Side-chain replacements in a nanobody designed against a Chloroflexota cyclase

The target was a cyclase from a Chloroflexota bacterium, possibly a single domain of it.

Target sequence: MVKVIVQHRVIDYDRWLPVFTDHESVRRRHGAIGHSISREIADRNSVVIVNEFATVDGARAFSQDPSLPAAMAAGGVDGVPHVWIADDAETRTY

Starting nanobody, numbered sequentially along the chain: QVQLQESGGGLVQAGGSLRLSCAGSGRLSDYLFTAWFRQAPGKEREFVSSIESIESIKVYRDSVKGRFTIARDNAANAVYLQMNSLKPEDTAVYYCAAGVDWLNLEYWGQGTQVTVSS

Structure prediction before any mutation:
Amino acid sequence: MVKVIVQHRVIDYDRWLPVFTDHESVRRRHGAIGHSISREIADRNSVVIVNEFATVDGARAFSQDPSLPAAMAAGGVDGVPHVWIADDAETRTY
Amino acid sequence: QVQLQESGGGLVQAGGSLRLSCAGSGRLSDYLFTAWFRQAPGKEREFVSSIESIESIKVYRDSVKGRFTIARDNAANAVYLQMNSLKPEDTAVYYCAAGVDWLNLEYWGQGTQVTVSS
Repeated sequence: MVKVIVQHRVIDYDRWLPVFTDHESVRRRHGAIGHSISREIADRNSVVIVNEFATVDGARAFSQDPSLPAAMAAGGVDGVPHVWIADDAETRTY
Repeated sequence: QVQLQESGGGLVQAGGSLRLSCAGSGRLSDYLFTAWFRQAPGKEREFVSSIESIESIKVYRDSVKGRFTIARDNAANAVYLQMNSLKPEDTAVYYCAAGVDWLNLEYWGQGTQVTVSS
């Protein structure tokens, strides 16, 4: 499993969320199987998304999808995204 | 390996126009995305406009729609940002960026200063 972790700021979370939700078909086309969304405690408009992809190739194809600039602009993404693409090394529940 | 260089910045009065140019050492059309970002003093770098190479889809931040136009000139190997009806809030260093991965644009220029006086 491959995680694509994205952090970016948005102008307004409530504007962003429906746009992110509506873009799901593009993520699924590239092999996404799930996600989680977290909002920074100190900055509620700083959003961290963890996307789960079946393959590295799918994760890369998603990040290169030509619909991304328009979707992120429509969702009010303001700054430069920060991204990590990583394999799971360990998962534990306490 | 691609080096980007912005030009065309300067001082202009409010209501004026400037045209920024982004030139690359390699072919810009080989990169799916070319974009302009800007950073005012004390603020985070923010998206301004982008153009993609497949269908030439242009995207703008809301605050510049109708005033700014992005264009690609493949013969000149350049991307331009035409900035009309400039406002003092457009004052910033403008950066060109390019890459194939929108989430991680690989190449950035050094920036060109745009100053809009009232």

All structures and binding effects described here were predicted by computation, not measured in a laboratory.

(1) With W102F in CDR3, the binder was predicted to bind the target far worse. Trp102 had packed against target Leu68 and Pro69 and made a main-chain hydrogen bond with Ser63. Phenylalanine kept that bond and the Pro69 contact but exchanged Leu68 for Met72. The smaller ring may have covered this helical surface less well in this sequence. Trp102 was retained.

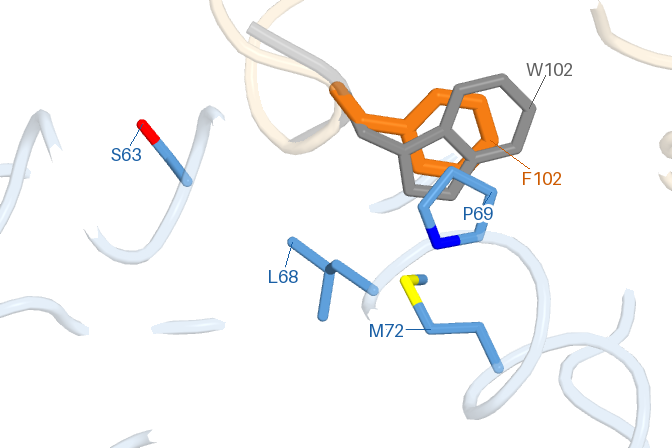
W102F with target Ser63, Leu68, Pro69 and Met72; close-ups show the old side chain in gray, the new in orange and target residues in blue. In every panel, a dashed line is a polar contact in that particular model; only those that persist from model to model count as bonds in the text.

(2) Taken alone, the CDR3 variant N104R was expected to bind far less tightly than the parent sequence. Asn104 had made no persistent target contact, and the variant could not be placed reliably on the target. The contacts offered no explanation, and the replacement was dropped.

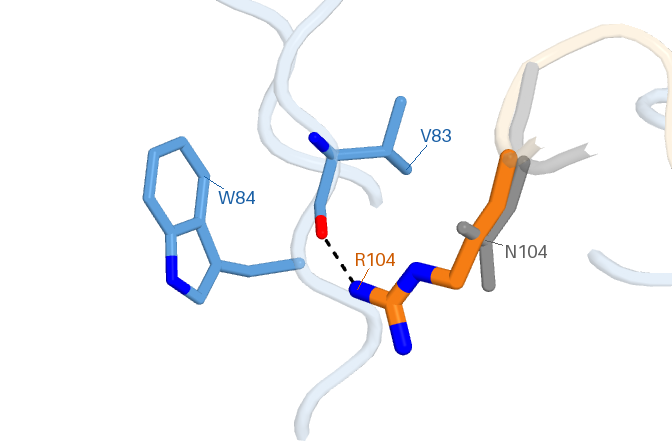
N104R with target Val83 and Trp84.

(3) For L103A in CDR3, the prediction was, in short, much worse. Leu103 had nestled among target Phe62, Ser63, Leu68, Met72 and Val83, a largely hydrophobic pocket between helix and strand. With alanine, no dependable binding mode emerged, probably because a methyl group could not fill that space. Leucine stayed.

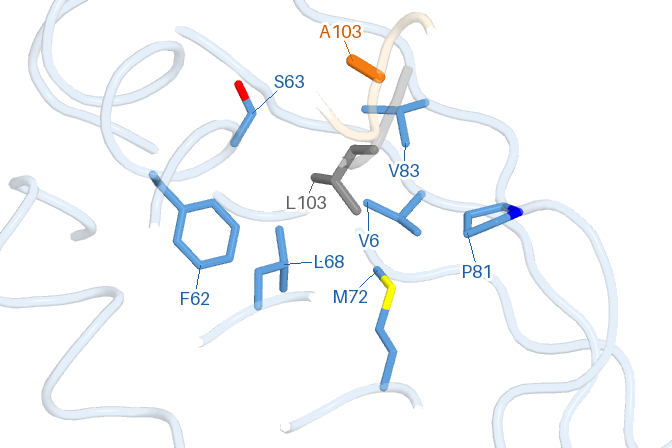
L103A with target Phe62, Leu68, Met72 and Val83.

(4) In the modelled complex, the CDR1 variant L32K bound more favorably than the parent sequence. Leu32 had only grazed target Gln64. Lysine packed against Gln64 and Pro66 and hydrogen-bonded to the Gln64 backbone, suggesting that a long side chain with a polar tip suited this helix end. The variant became the parent sequence.

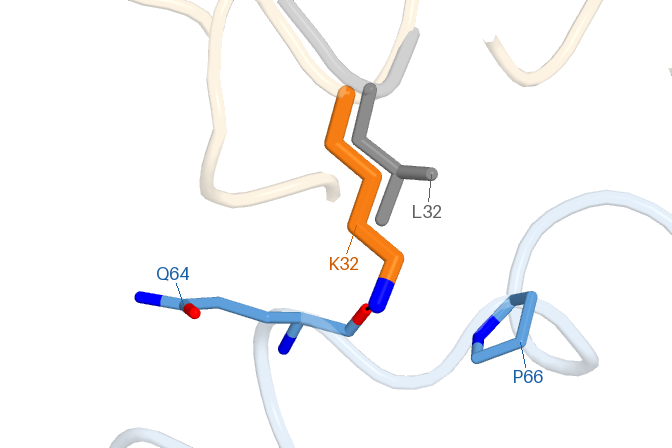
L32K with target Gln64 and Pro66.

(5) W102F and N104R were next made together, and the computed outcome for binding was little change. Phe102 again exchanged target Leu68 for Met72, while Arg104 brushed target Val83 and binder Leu103 lost contact with it. Each replacement had fared very poorly alone, before Lys32 was present, so their effects appeared to depend on context. Neither was adopted.

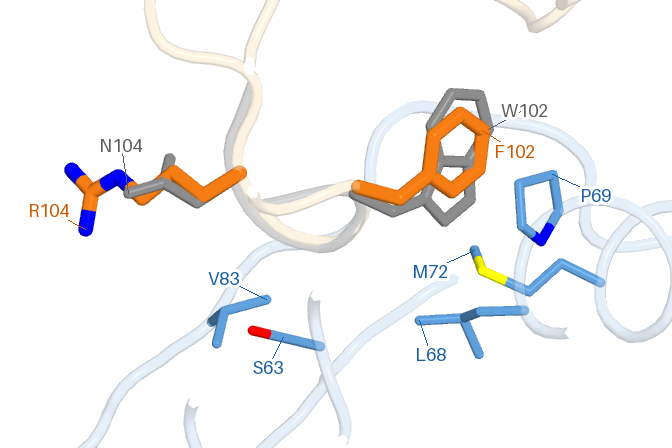
W102F and N104R with target Ser63, Leu68, Pro69, Met72 and Val83.

(6) In terms of predicted binding, F33Y in CDR1 with L103M made the binder far inferior to the parent sequence. Phe33 had lain against target Gln64, Pro66 and Pro69. Tyrosine hydrogen-bonded to the Gln64 and Asp65 backbone but packed only on Pro69, while Met103 reached target Val6 and lost Phe62. The new bonds may not have offset the altered packing, although neither replacement was isolated. Both were discarded.

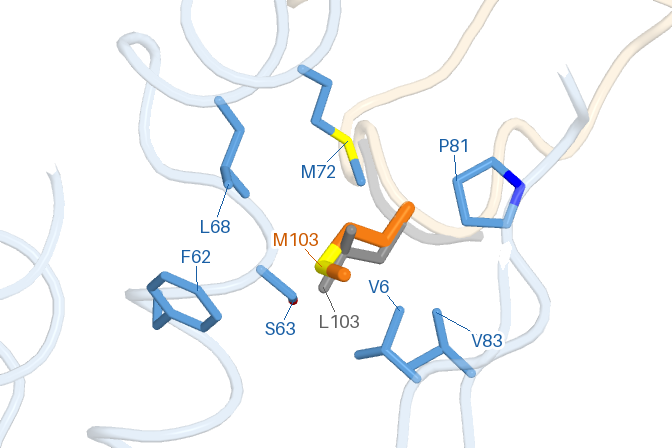
L103M with target Val6, Phe62, Leu68, Met72 and Val83.

(7) When K32N and L103I were made, the binder was expected to bind far worse. No reliable complex was obtained. Asparagine may have been too short to reach the target Gln64 backbone as lysine had, and isoleucine, which branches nearer the main chain, may have fitted the leucine pocket poorly. Their effects could not be separated, and the parent sequence stood.

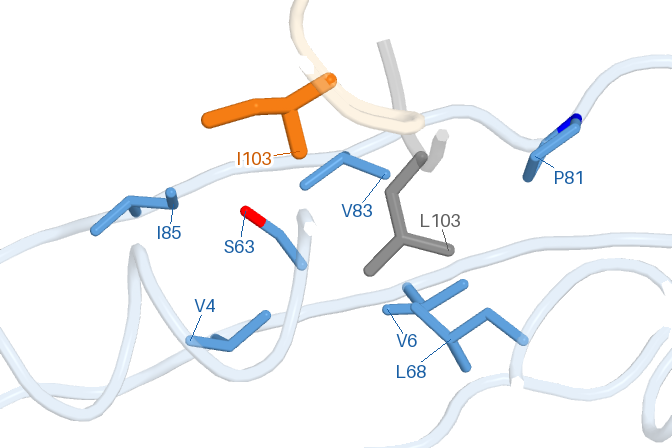
L103I laid onto the earlier design's pose, with target Val6, Ser63, Leu68 and Val83.

(8) Taken together, E52L in CDR2 and V100D in CDR3 were predicted to give tighter binding than the parent sequence. Glu52 had packed on target Pro66; leucine also reached Pro69, plausibly a better match of nonpolar surfaces. Asp100, like valine, only skimmed the target, near Ser63 and Gln64. Binder Trp102 gained contact with target Met72, and binder Phe47 a main-chain bond with target Asp78. Credit could not be divided, and both replacements were carried forward.

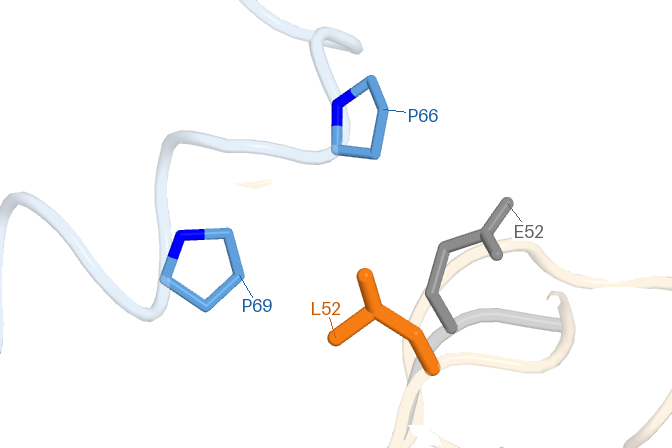
E52L with target Pro66 and Pro69.

(9) For L52F, the computed result was, in a word, worse. Phenylalanine retained leucine's contact with target Pro66 but lost Pro69. Binder Lys32 gained a hydrogen bond to target Gln64, but the new contacts of binder Phe47 and Trp102 disappeared. The rigid ring perhaps shifted how the binder sat, and Leu52 was kept.

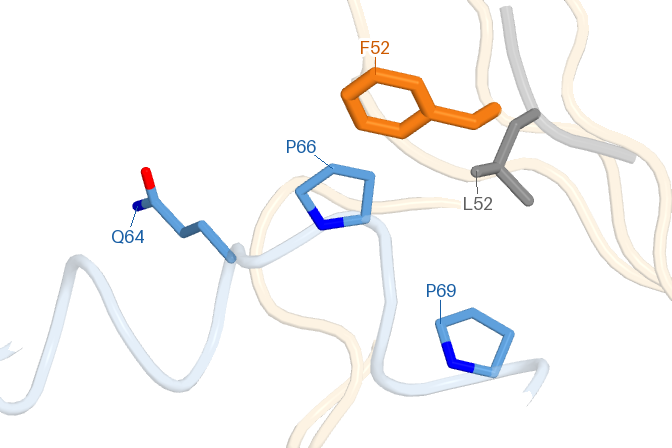
L52F with target Gln64, Pro66 and Pro69.

(10) In the modelled complex, the CDR2 variant S50N bound about as favorably as the parent sequence. Ser50 had lain just within reach of target Pro69, and asparagine packed against it. This closer contact brought no evident benefit, so serine remained.

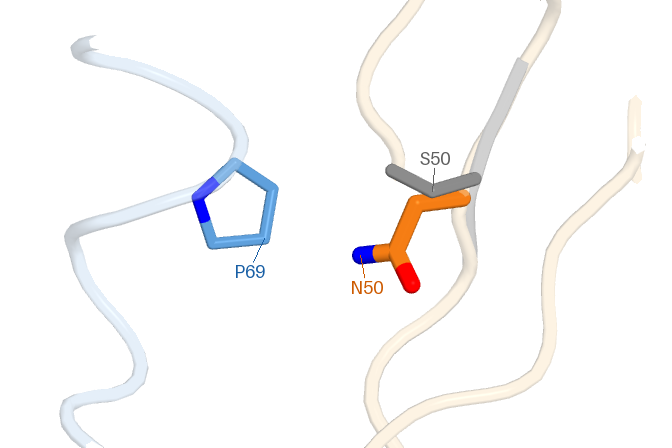
S50N with target Pro69.

(11) F33E was combined with D101T in CDR3, and the predicted outcome for binding was a steep decline. Phe33 had covered target Gln64, Pro66 and Pro69, and Asp101 had hydrogen-bonded to target Ser63. The variant had no well-defined position on the target. A charge facing the prolines, loss of the carboxylate at 101, or both could have been responsible. Neither replacement was kept.

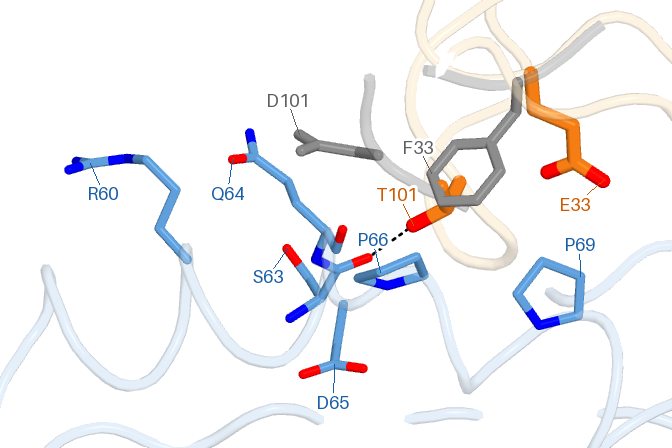
D101T and F33E with target Ser63, Gln64, Pro66 and Pro69.

(12) In terms of computed binding, K32N with D100G left the binder inferior to the parent sequence. Asn32 lacked the lysine's hydrogen bond and only grazed target Gln64, as did Gly100, while binder Trp102 lost target Met72. The shorter reach at 32 or a more flexible CDR3 may have been the cause. The pair was set aside.

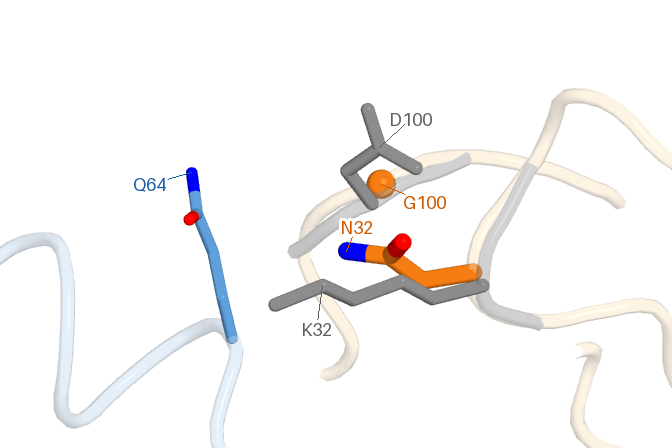
K32N and D100G with target Gln64.

(13) With D101P, the binder was predicted to bind far worse. No trustworthy complex resulted. Proline could not reproduce the aspartate's hydrogen bond to target Ser63, and it may also have distorted the loop just before binder Trp102 and Leu103. Asp101 was retained.

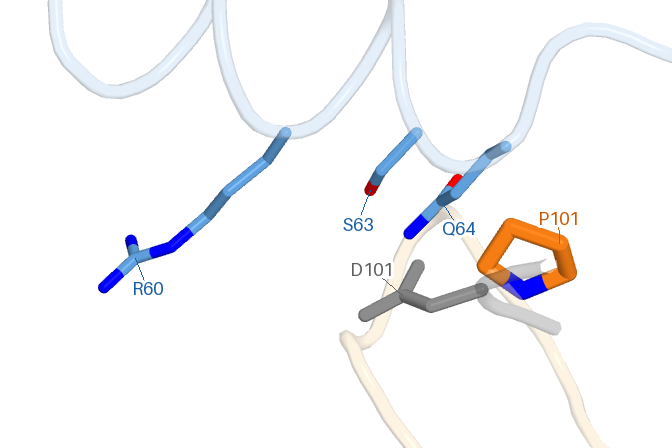
D101P laid onto the earlier design's pose, with target Arg60, Ser63 and Gln64.

(14) Taken as a pair, F33L and L52F were expected to give far weaker binding than the parent sequence. Both original binder residues had packed on target Pro66 and Pro69, and swapping the aromatic and aliphatic side chains left the binding mode uncertain. L52F alone had been less damaging, which suggested that losing the ring at 33 added to the harm. Both were rejected.

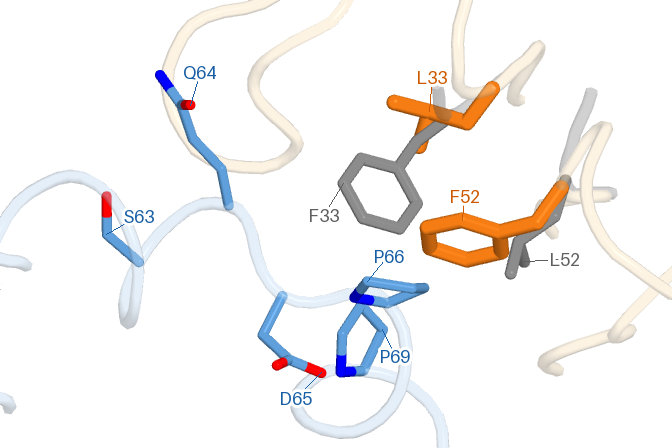
L52F and F33L with target Gln64, Pro66 and Pro69.

(15) For S50T with N104R, the prediction was, in a word, better. Thr50 packed on target Pro69, which serine had only brushed. Unlike Asn104, Arg104 engaged the target, hydrogen-bonding to the backbone of Val83 in a strand. Binder Lys32 gained a hydrogen bond to target Gln64, and at target Asp78 a salt bridge from binder Arg61 appeared as the Phe47 bond was lost. Given its earlier results, arginine's value presumably depended on the surrounding sequence. Both replacements entered the parent sequence.

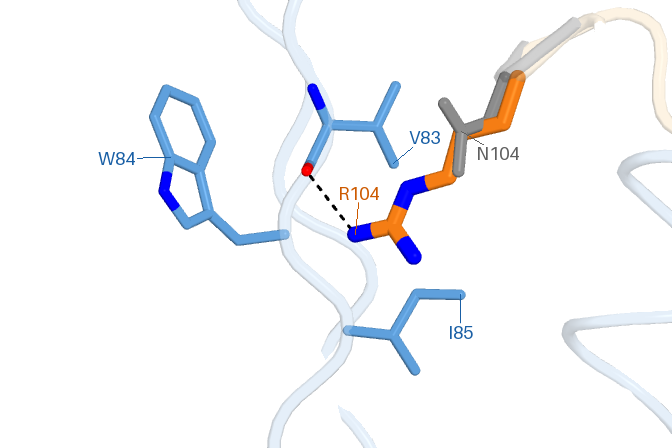
N104R with target Val83, Trp84 and Ile85.

(16) In the modelled complex, the variant with the reversions L52E and R104N bound less favorably than the parent sequence. Glu52 still packed on target Pro66, but Asn104 lost the bond to the target Val83 backbone, although binder Leu103 regained contact with that residue. The lost bond, the charge beside the proline, or both may have mattered. Leu52 and Arg104 stayed.

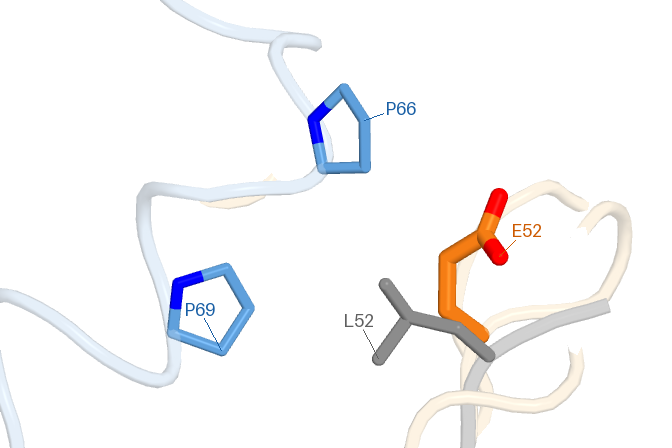
L52E with target Pro66 and Pro69.

(17) I54E and K58T were made in CDR2, and the computed outcome for binding was essentially no change. Either side chain at 54 only skimmed target Pro66, and neither at 58 made lasting contact. Binder Leu103 regained target Val83 without evident benefit. Both positions appeared peripheral, and the parent sequence was kept.

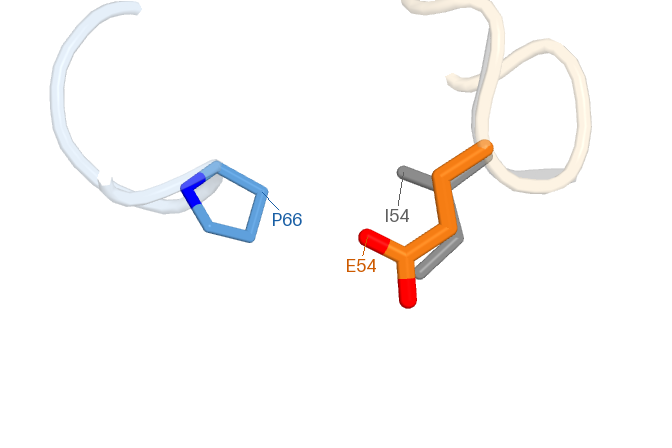
I54E with target Pro66.

The best design was variant 15, which carried L32K, S50T, E52L, V100D and N104R and was predicted to bind far better than the starting nanobody.

Final sequence: QVQLQESGGGLVQAGGSLRLSCAGSGRLSDYKFTAWFRQAPGKEREFVSTILSIESIKVYRDSVKGRFTIARDNAANAVYLQMNSLKPEDTAVYYCAAGDDWLRLEYWGQGTQVTVSS

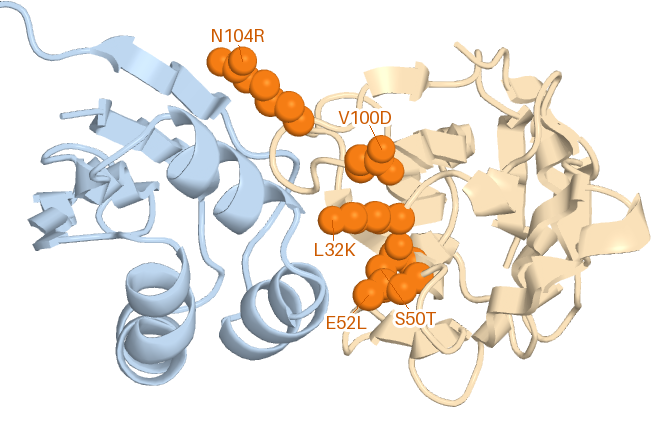
The whole final complex, with the target in pale blue, the binder in pale orange and side chains that differ from the start as orange spheres.

The predictions favored a CDR3 anchored on the target's helical surface: Asp101 hydrogen-bonded to Ser63, Trp102 lying on Leu68 and Pro69, and Leu103 filling the pocket by Phe62, Leu68 and Met72. Target Pro66 and Pro69 were best covered by binder Phe33 and Leu52, with Thr50 and Val59 alongside. Long, basic side chains supplied hydrogen bonds, Lys32 to target Gln64 and, in a suitable background, Arg104 to the target Val83 backbone. In the framework, which was not varied, Phe37 and Arg45 packed on target Val80, while Arg61 and Asp62 formed salt bridges with target Asp78 and Arg15, respectively.

The predictions argued against alanine at binder position 103, proline at 101 and phenylalanine at 52, while phenylalanine at 102 gave no gain in either setting. Every variant that replaced Phe33 or Leu103, or shortened Lys32, also fared worse, though most carried a second replacement.